Side-chain replacements in a minibinder against a DUF2469 family protein

The target is a DUF2469 family protein from the Terrabacteria group.

Target sequence: MDSIDELDMREAEYRIKLYEEYRGAAGVFNYYIETELRAYLANGVDVEPFVSAGGVYFKVTLTDVWIYEAERTNRFVPETVIYSVNDVHVQKLKAEGE

Starting binder sequence: GEEIEEKKIKNKKGKEITVKFRISPRKGKIDPNDPLVIKIKELLKTGKTPYLPPEEVEKFLGGFEIEIEQISDEDESPEDVLPILIAIALSYLQ

Co-folded model of the target and the binder:
Amino acid sequence: MDSIDELDMREAEYRIKLYEEYRGAAGVFNYYIETELRAYLANGVDVEPFVSAGGVYFKVTLTDVWIYEAERTNRFVPETVIYSVNDVHVQKLKAEGE
Amino acid sequence: GEEIEEKKIKNKKGKEITVKFRISPRKGKIDPNDPLVIKIKELLKTGKTPYLPPEEVEKFLGGFEIEIEQISDEDESPEDVLPILIAIALSYLQ
């Protein structure tokens, strides 16, 4: 087994910190959204599917957003619109307080 | 590119707007030697804004995931800028 160098340990800490931020954020957002490339937390979600000769694509409008992305300095974004051609998975995180 | 970009672009009417966006390529979906890709790259060198017809938008949209975080003009919709962003995305192909 090769020795773990300092860069490998720093990367692991970075991933753990991202996951811990995600766990905290997930408690205050309504939805989890996953595209082929990225994951998001958001309080508002609108998905508009379109059917074309080449398949189906989706326009996803997210509001009050947290982006699961390590490289981003500020992961909170007021709004983002995503165009994706693959399945978009939306999961409601909070039980209704009915 | 998979980093958030902020660019000034000219809309269909020639008005300069600022868009904050990200283009993420889906590996192996678009041939960088496609004649249309080459044509778009040449057109962008002239400073013209290429407006792809709907069938070309659909053809090339499958090669990318496109995020739009901000458009500086409230009268412009994400649909208004999408053809321009796809053209930019094609110009990034090696």
């Amino acid at each position: 087994m090769d020795s773990i160098d300092e860069l490998d340990m720093r990367e692991a800490e970075y991933r753990i910190k991202l996951y811990e931020e995600y766990r905290g954020a997930a408690g205050v957002f309504n939805y989890y959204i996953e595209t082929e490339l990225r994951a998001y937390l958001a309080n508002g979600v609108d998905v508009e599917p379109f059917v074309s000769a080449g398949g189906v694509y989706f326009k996803v409008t997210l509001t009050d957003v947290w982006i699961y992305e390590a490289e981003r300095t500020n992961r909170f974004v007021p709004e983002t619109v995503i165009y994706s051609v693959n399945d978009v998975h939306v999961q409601k995180l909070k039980a209704e307080g009915e | 590119g998979e980093e958030i970009e902020e660019k000034k672009i000219k809309n269909k009417k020639g008005k300069e707007i600022t868009v904050k966006f990200r283009i993420s390529p889906r590996k192996g979906k678009i041939d960088p030697n496609d004649p249309l890709v080459i044509k778009i790259k040449e057109l962008l060198k002239t400073g013209k804004t290429p407006y792809l017809p709907p069938e070309e938008v659909e053809k090339f949209l499958g090669g990318f995931e496109i995020e739009i975080e901000q458009i500086s003009d409230e009268d412009e919709s994400p649909e208004d800028v999408l053809p321009i962003l796809i053209a930019i995305a094609l110009s990034y192909l090696q």

All structures and outcomes described here are computed predictions, and none has been measured.

The binder replacement Pro78Ile is predicted to be damaging. Isoleucine rests on target Val81 and Tyr83 from the third helix, as proline does, but the binder shifts. Its Glu2 and Ser24 lose their polar links to target Arg38, and its Glu67 leaves target Ile82. Proline may help set how this helix sits on the target.

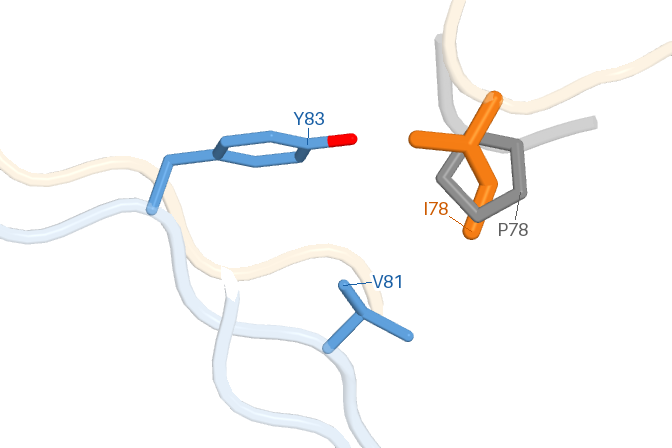
Pro78Ile beside target Val81 and Tyr83, with the old side chain gray, the new one orange and target residues blue. Dashes in these pictures mark polar contacts in a single prediction; only those that persist from model to model count as bonds in the text.

Ile4Glu/Ser24Tyr is inferior to the starting design by the score. Loop position 4 gives up a faint contact with target Arg72. In the second strand, Tyr24 keeps a hydrogen bond to target Arg38 and adds packing against that residue and Leu37. However, binder Glu67 trades its salt bridge with Arg38 for one with Arg72, so the added bulk may disturb this charged patch. Neither replacement is tested alone.

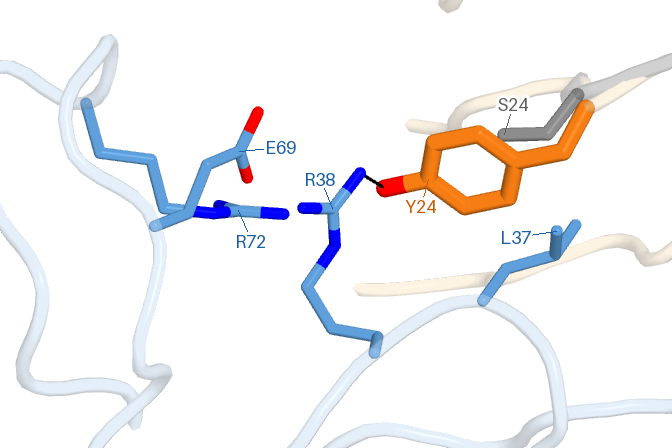
Ser24Tyr with target Leu37, Arg38, Glu69 and Arg72.

Glu65Thr brings a large predicted loss. Glu65, in the binder's third strand, hydrogen-bonds to target Thr35 and lies against Thr35, Leu37 and Ile82. Threonine keeps only the Leu37 contact and is probably too short to span the patch. The links from binder Glu2 and Ser24 to target Arg38 also disappear.

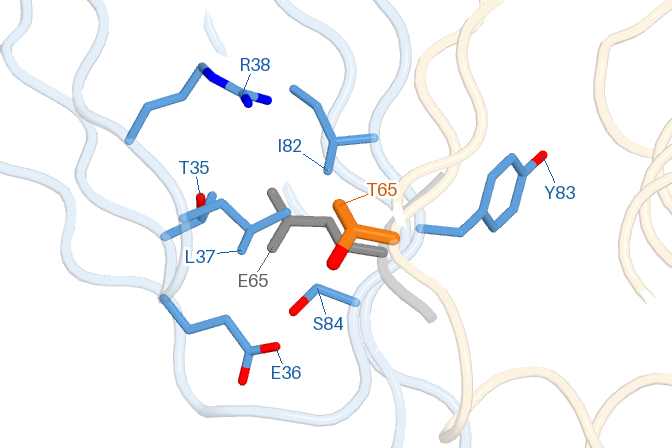
Glu65Thr near target Thr35, Leu37 and Ile82.

Glu58Tyr is predicted to be advantageous. In the second helix, glutamate touches target Ser52, whereas tyrosine lies across Gly54, Gly55, Val56 and Val85. Glycines leave the backbone accessible, which plausibly suits a flat ring. Binder Ile68 also gains contact with target Tyr83, while binder Arg26 leaves Val85. This mutant becomes the current lead.

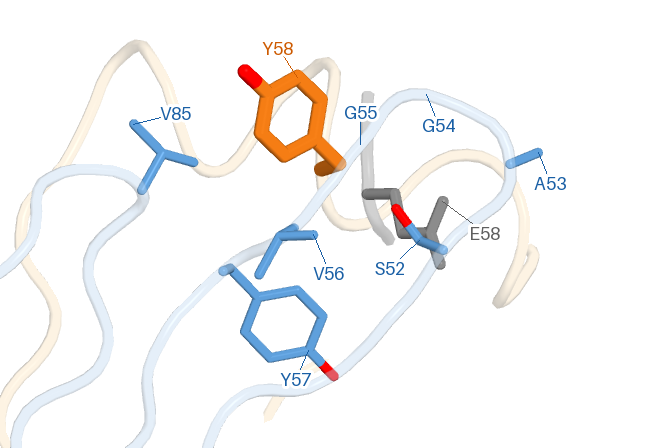
Glu58Tyr with target Ser52, Gly54, Gly55, Val56 and Val85.

With Ile68Gln, computed binding goes down sharply from the current lead. This third-strand position keeps its backbone pairing with target Val81, but exchanges packing against target Tyr83 for a hydrogen bond. Binder Glu79 loses a hydrogen bond to the same tyrosine and its packing against target Lys59. The amide may compete for Tyr83 while removing useful nonpolar cover.

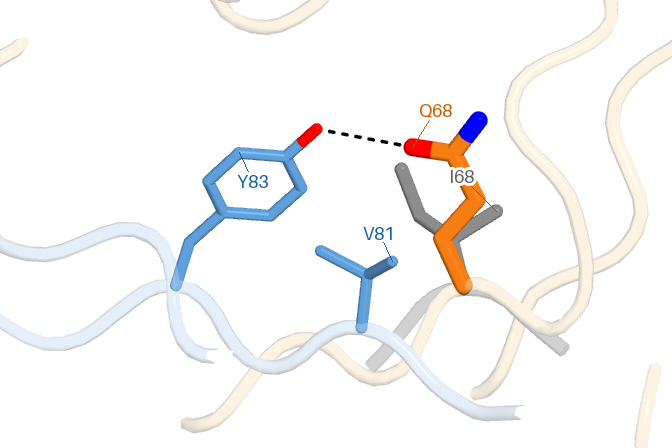
Ile68Gln beside target Val81 and Tyr83.

Glu67Pro/Ile68His is predicted to destabilize the complex severely. In the current lead, Glu67 forms a salt bridge with target Arg38 and a hydrogen bond with Tyr40, while Ile68 pairs with target Val81. The mutant cannot be placed reliably, so its contacts are unknown. Proline lacks both the carboxylate and a backbone NH and fits strands poorly, though histidine may share the blame.

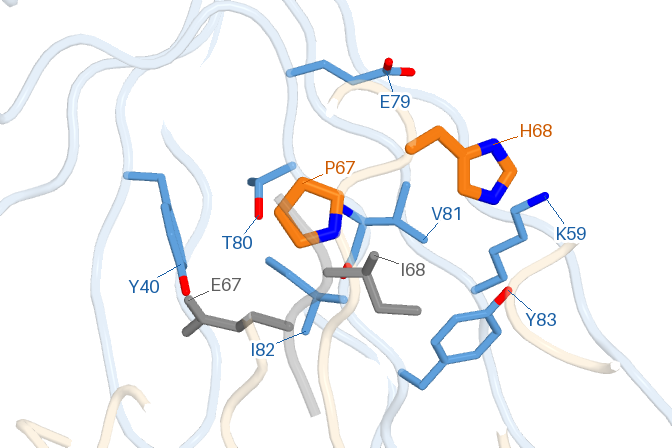
Glu67Pro/Ile68His laid onto the earlier pose, near target Tyr40, Val81 and Tyr83.

Ile4Tyr/Tyr58Arg is predicted to be tolerated, coming out about level with the current lead. Tyr4 settles against target Arg72, which isoleucine only grazes. Arg58 still covers target Gly54, Gly55 and Val56, reaches Tyr57 in place of Val85, and hydrogen-bonds to the Gly54 backbone. Its flat guanidinium group may stand in for the ring, or the two replacements may offset each other. Neither is carried forward.

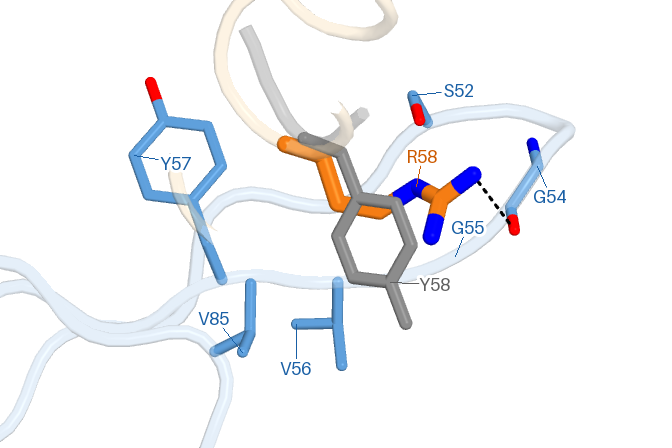
Tyr58Arg with target Gly54, Gly55, Val56, Tyr57 and Val85.

Phe64Tyr/Glu69Lys is far inferior by the score. Both positions are in the third strand, and either ring at 64 only skims target Tyr83. Binder Glu69 forms a salt bridge with target Arg72, whereas lysine makes just glancing contacts nearby. The bridge from binder Glu67 to target Arg38 goes too. Charge reversal near these arginines is the likelier cause, although it is not isolated.

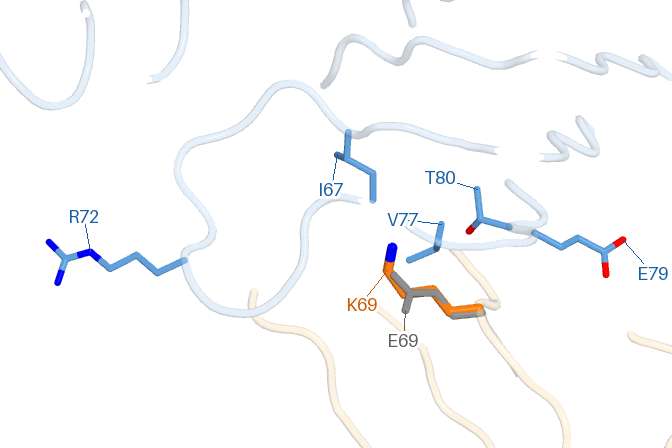
Binder Glu69Lys among target Ile67, Arg72, Val77, Glu79 and Thr80.

Phe64Val gives a predicted loss. Valine, like phenylalanine, makes only marginal contact with target Tyr83, so the interface contacts do not explain the result.

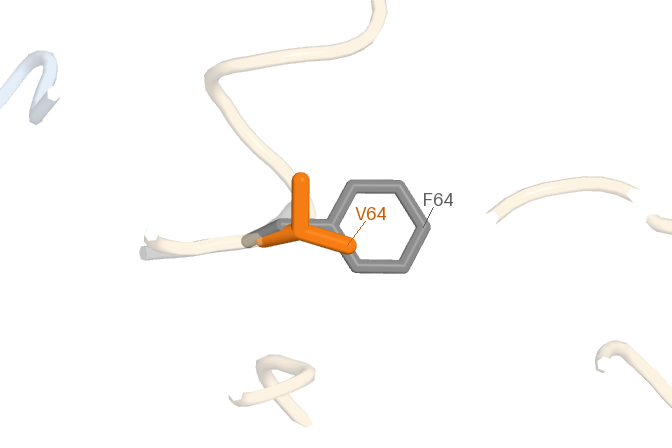
Phe64Val, with no target residue close enough to be drawn.

Glu65Lys is predicted to be highly damaging. Lysine retains target Leu37 but loses Thr35 and Ile82, and binder Ile68 comes off target Tyr83. Since lysine is long, reach alone seems insufficient here, and its positive charge may be unwelcome near target Arg38.

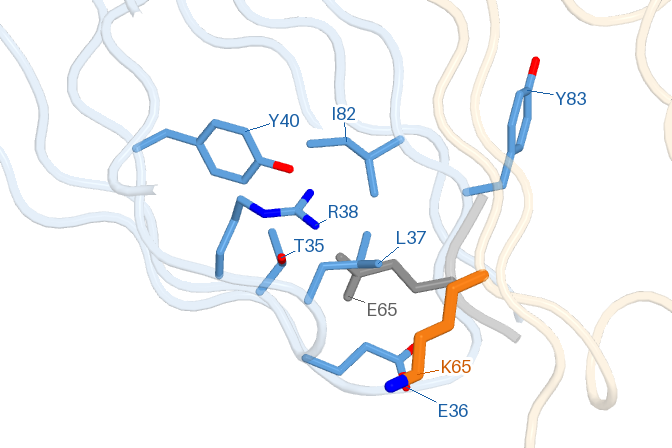
Glu65Lys near target Thr35, Leu37, Arg38 and Ile82.

For Glu65Ser/Ile66Tyr, computed binding drops steeply. Serine gives up the patch of target Thr35, Leu37 and Ile82 and merely brushes Glu36 and Val85. The binder moves, with the backbone at position 66 pairing to target Val85 instead of Tyr83, and binder Leu61 and Glu67 lose target Tyr57 and Tyr40, respectively. The strand appears to slip out of register, which either replacement could cause.

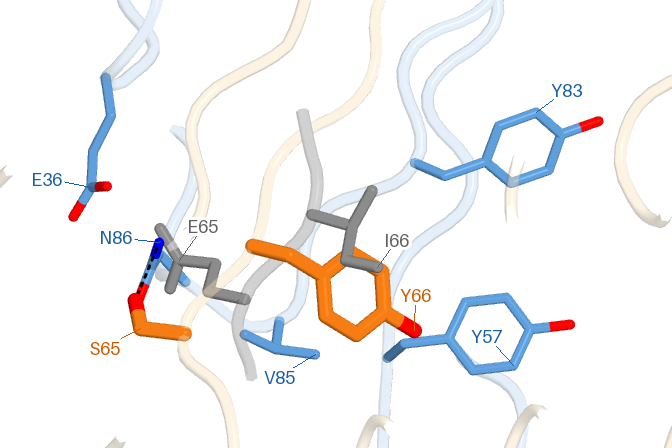
Glu65Ser/Ile66Tyr with the old binder laid onto the new pose, near target Glu36, Tyr83 and Val85.

Glu65Phe/Glu79Gln is predicted to stabilize the complex. Phe65 forfeits the hydrogen bond to target Thr35 but covers Glu36 and Ser84 as well as Thr35, Leu37 and Ile82. In the third helix, Gln79 loses the salt bridge to target Lys59 but also removes a negative charge close to target Glu48. It keeps its contact with Phe50 and hydrogen bonds to Tyr83, and adds packing against Tyr83 and a hydrogen bond to Tyr57. Broader packing and reduced repulsion may both help, but their shares cannot be separated. This mutant, which retains Tyr58, becomes the current lead.

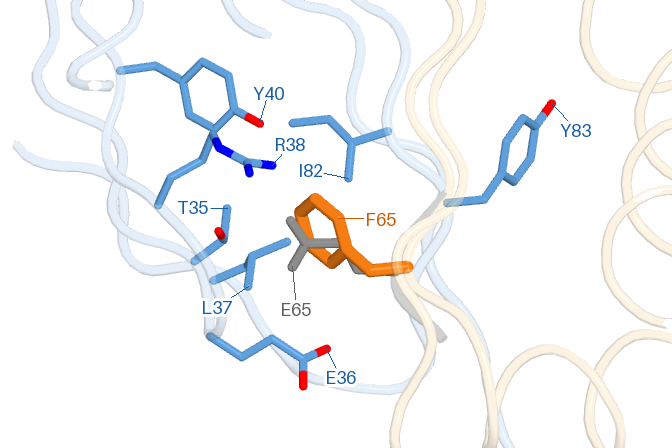
Glu65Phe with target Thr35, Glu36, Leu37 and Ile82.

Ile66Trp produces a large predicted loss against the current lead. Ile66 pairs with target Tyr83 through the backbone, and the mutant has no dependable bound structure. Tryptophan could make the same backbone bond in principle, so its bulk may be what obstructs the pairing.

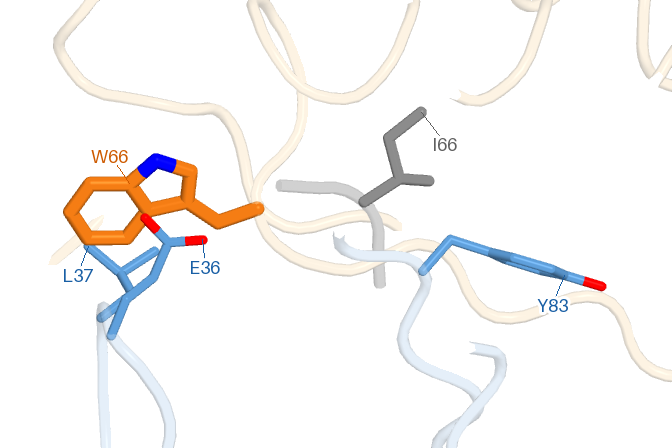
Ile66Trp laid onto the earlier pose, near target Glu36, Leu37 and Tyr83.

Arg22Tyr/Leu82Val is predicted to be strongly damaging. Arg22, in the second strand, forms a salt bridge with target Glu69 despite lying near target Arg38 and Arg72. Tyrosine instead meets target Glu36 and Leu37 in a shifted pose. In the third helix, Leu82 rests on target Tyr83, while the shorter valine only grazes Tyr57. Losing either the bridge or the packing could outweigh any relief of repulsion between the arginines.

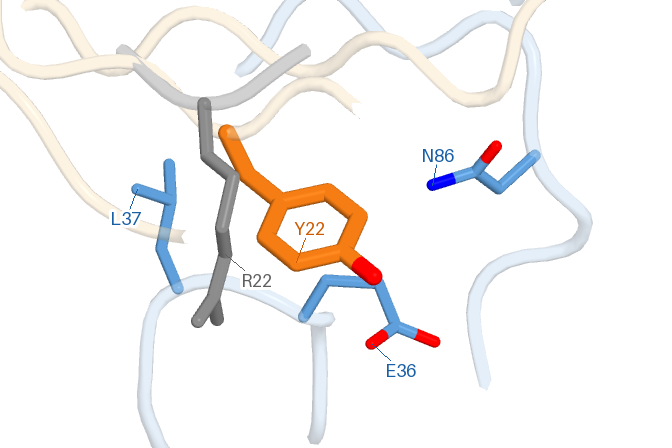
Arg22Tyr with the old binder laid onto the new pose, near target Glu36, Leu37 and Asn86.

Val57Glu/Leu61Ser sends computed binding far down. In the current lead, both second-helix residues lie against target Tyr57, and Leu61 also reaches Tyr83. No trustworthy placement emerges for the mutant. Making both side chains polar probably removes the nonpolar face that meets those rings.

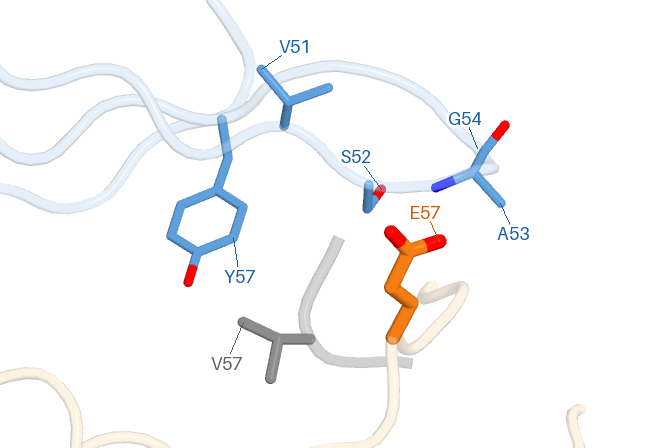
Binder Val57Glu laid onto the earlier pose, near target Ser52, Gly54 and Tyr57.

Leu61Tyr is greatly inferior by the score. Tyrosine keeps target Tyr57 but loses Tyr83. Binder Val57 also parts from Tyr57, and binder Tyr58 loses its packing and hydrogen bond at target Gly54. The larger ring seems to push the second helix away from its other contacts.

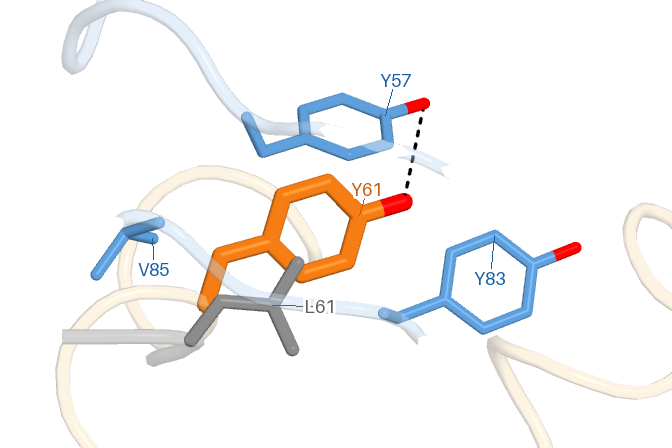
Leu61Tyr beside target Tyr57, Tyr83 and Val85.

Val57Ser/Phe65Tyr is predicted to destabilize the complex. Serine loses valine's contact with target Tyr57 and finds no steady partner. Tyr65 holds target Glu36 and Leu37 but not Thr35, Ile82 or Ser84, and binder Tyr58 lifts off target Gly54 and Gly55. Poorer helix packing, an ill-fitting hydroxyl at 65, or both could be responsible.

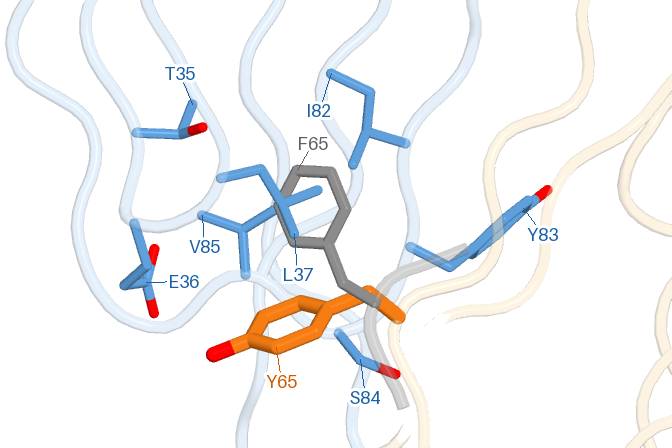
Phe65Tyr with target Thr35, Glu36, Leu37, Ile82 and Ser84.

The best design overall carries Glu58Tyr/Glu65Phe/Glu79Gln. It is far superior to the starting binder by the score, and its interface is predicted with confidence.

Final binder sequence: GEEIEEKKIKNKKGKEITVKFRISPRKGKIDPNDPLVIKIKELLKTGKTPYLPPEEVYKFLGGFFIEIEQISDEDESPQDVLPILIAIALSYLQ

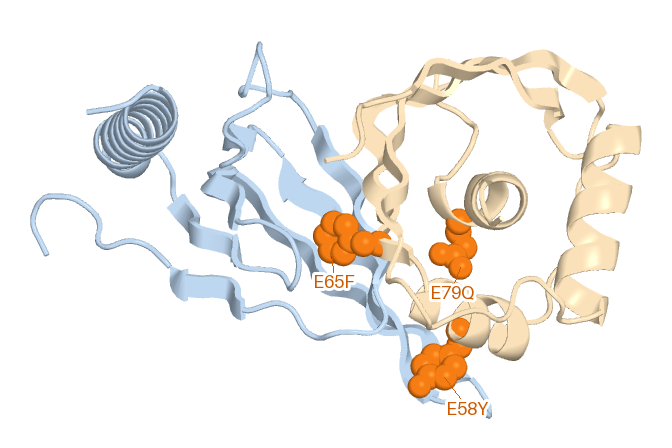
The whole final complex, with the target pale blue, the binder pale orange and side chains that differ from the start as orange spheres.

The predictions favor a binder strand whose backbone pairs with target Tyr83 and Val81 through positions 66 and 68, with isoleucine at both. On that strand, they favor broad coverage of target Thr35, Leu37 and Ile82 from position 65, best seen with phenylalanine, and acidic residues at 67 and 69 facing target Arg38 and Arg72. Around target Tyr57 and Tyr83, they favor the compact nonpolar side chains of binder Val57, Leu61, Pro78 and Leu82, along with a neutral hydrogen-bonding residue at 79, though Gln79 is introduced only together with Phe65. Over target Gly54 and Gly55, they favor a flat group at binder position 58, with tyrosine best supported and arginine a possible alternative.

In the binder, the predictions disfavor threonine or lysine at 65, tryptophan at 66, glutamine at 68, tyrosine at 61, valine at 64 and isoleucine at 78. Less certainly, because the evidence comes from paired replacements, they also argue against proline in the pairing strand, a positive charge at 69 and polar residues at 57 and 61.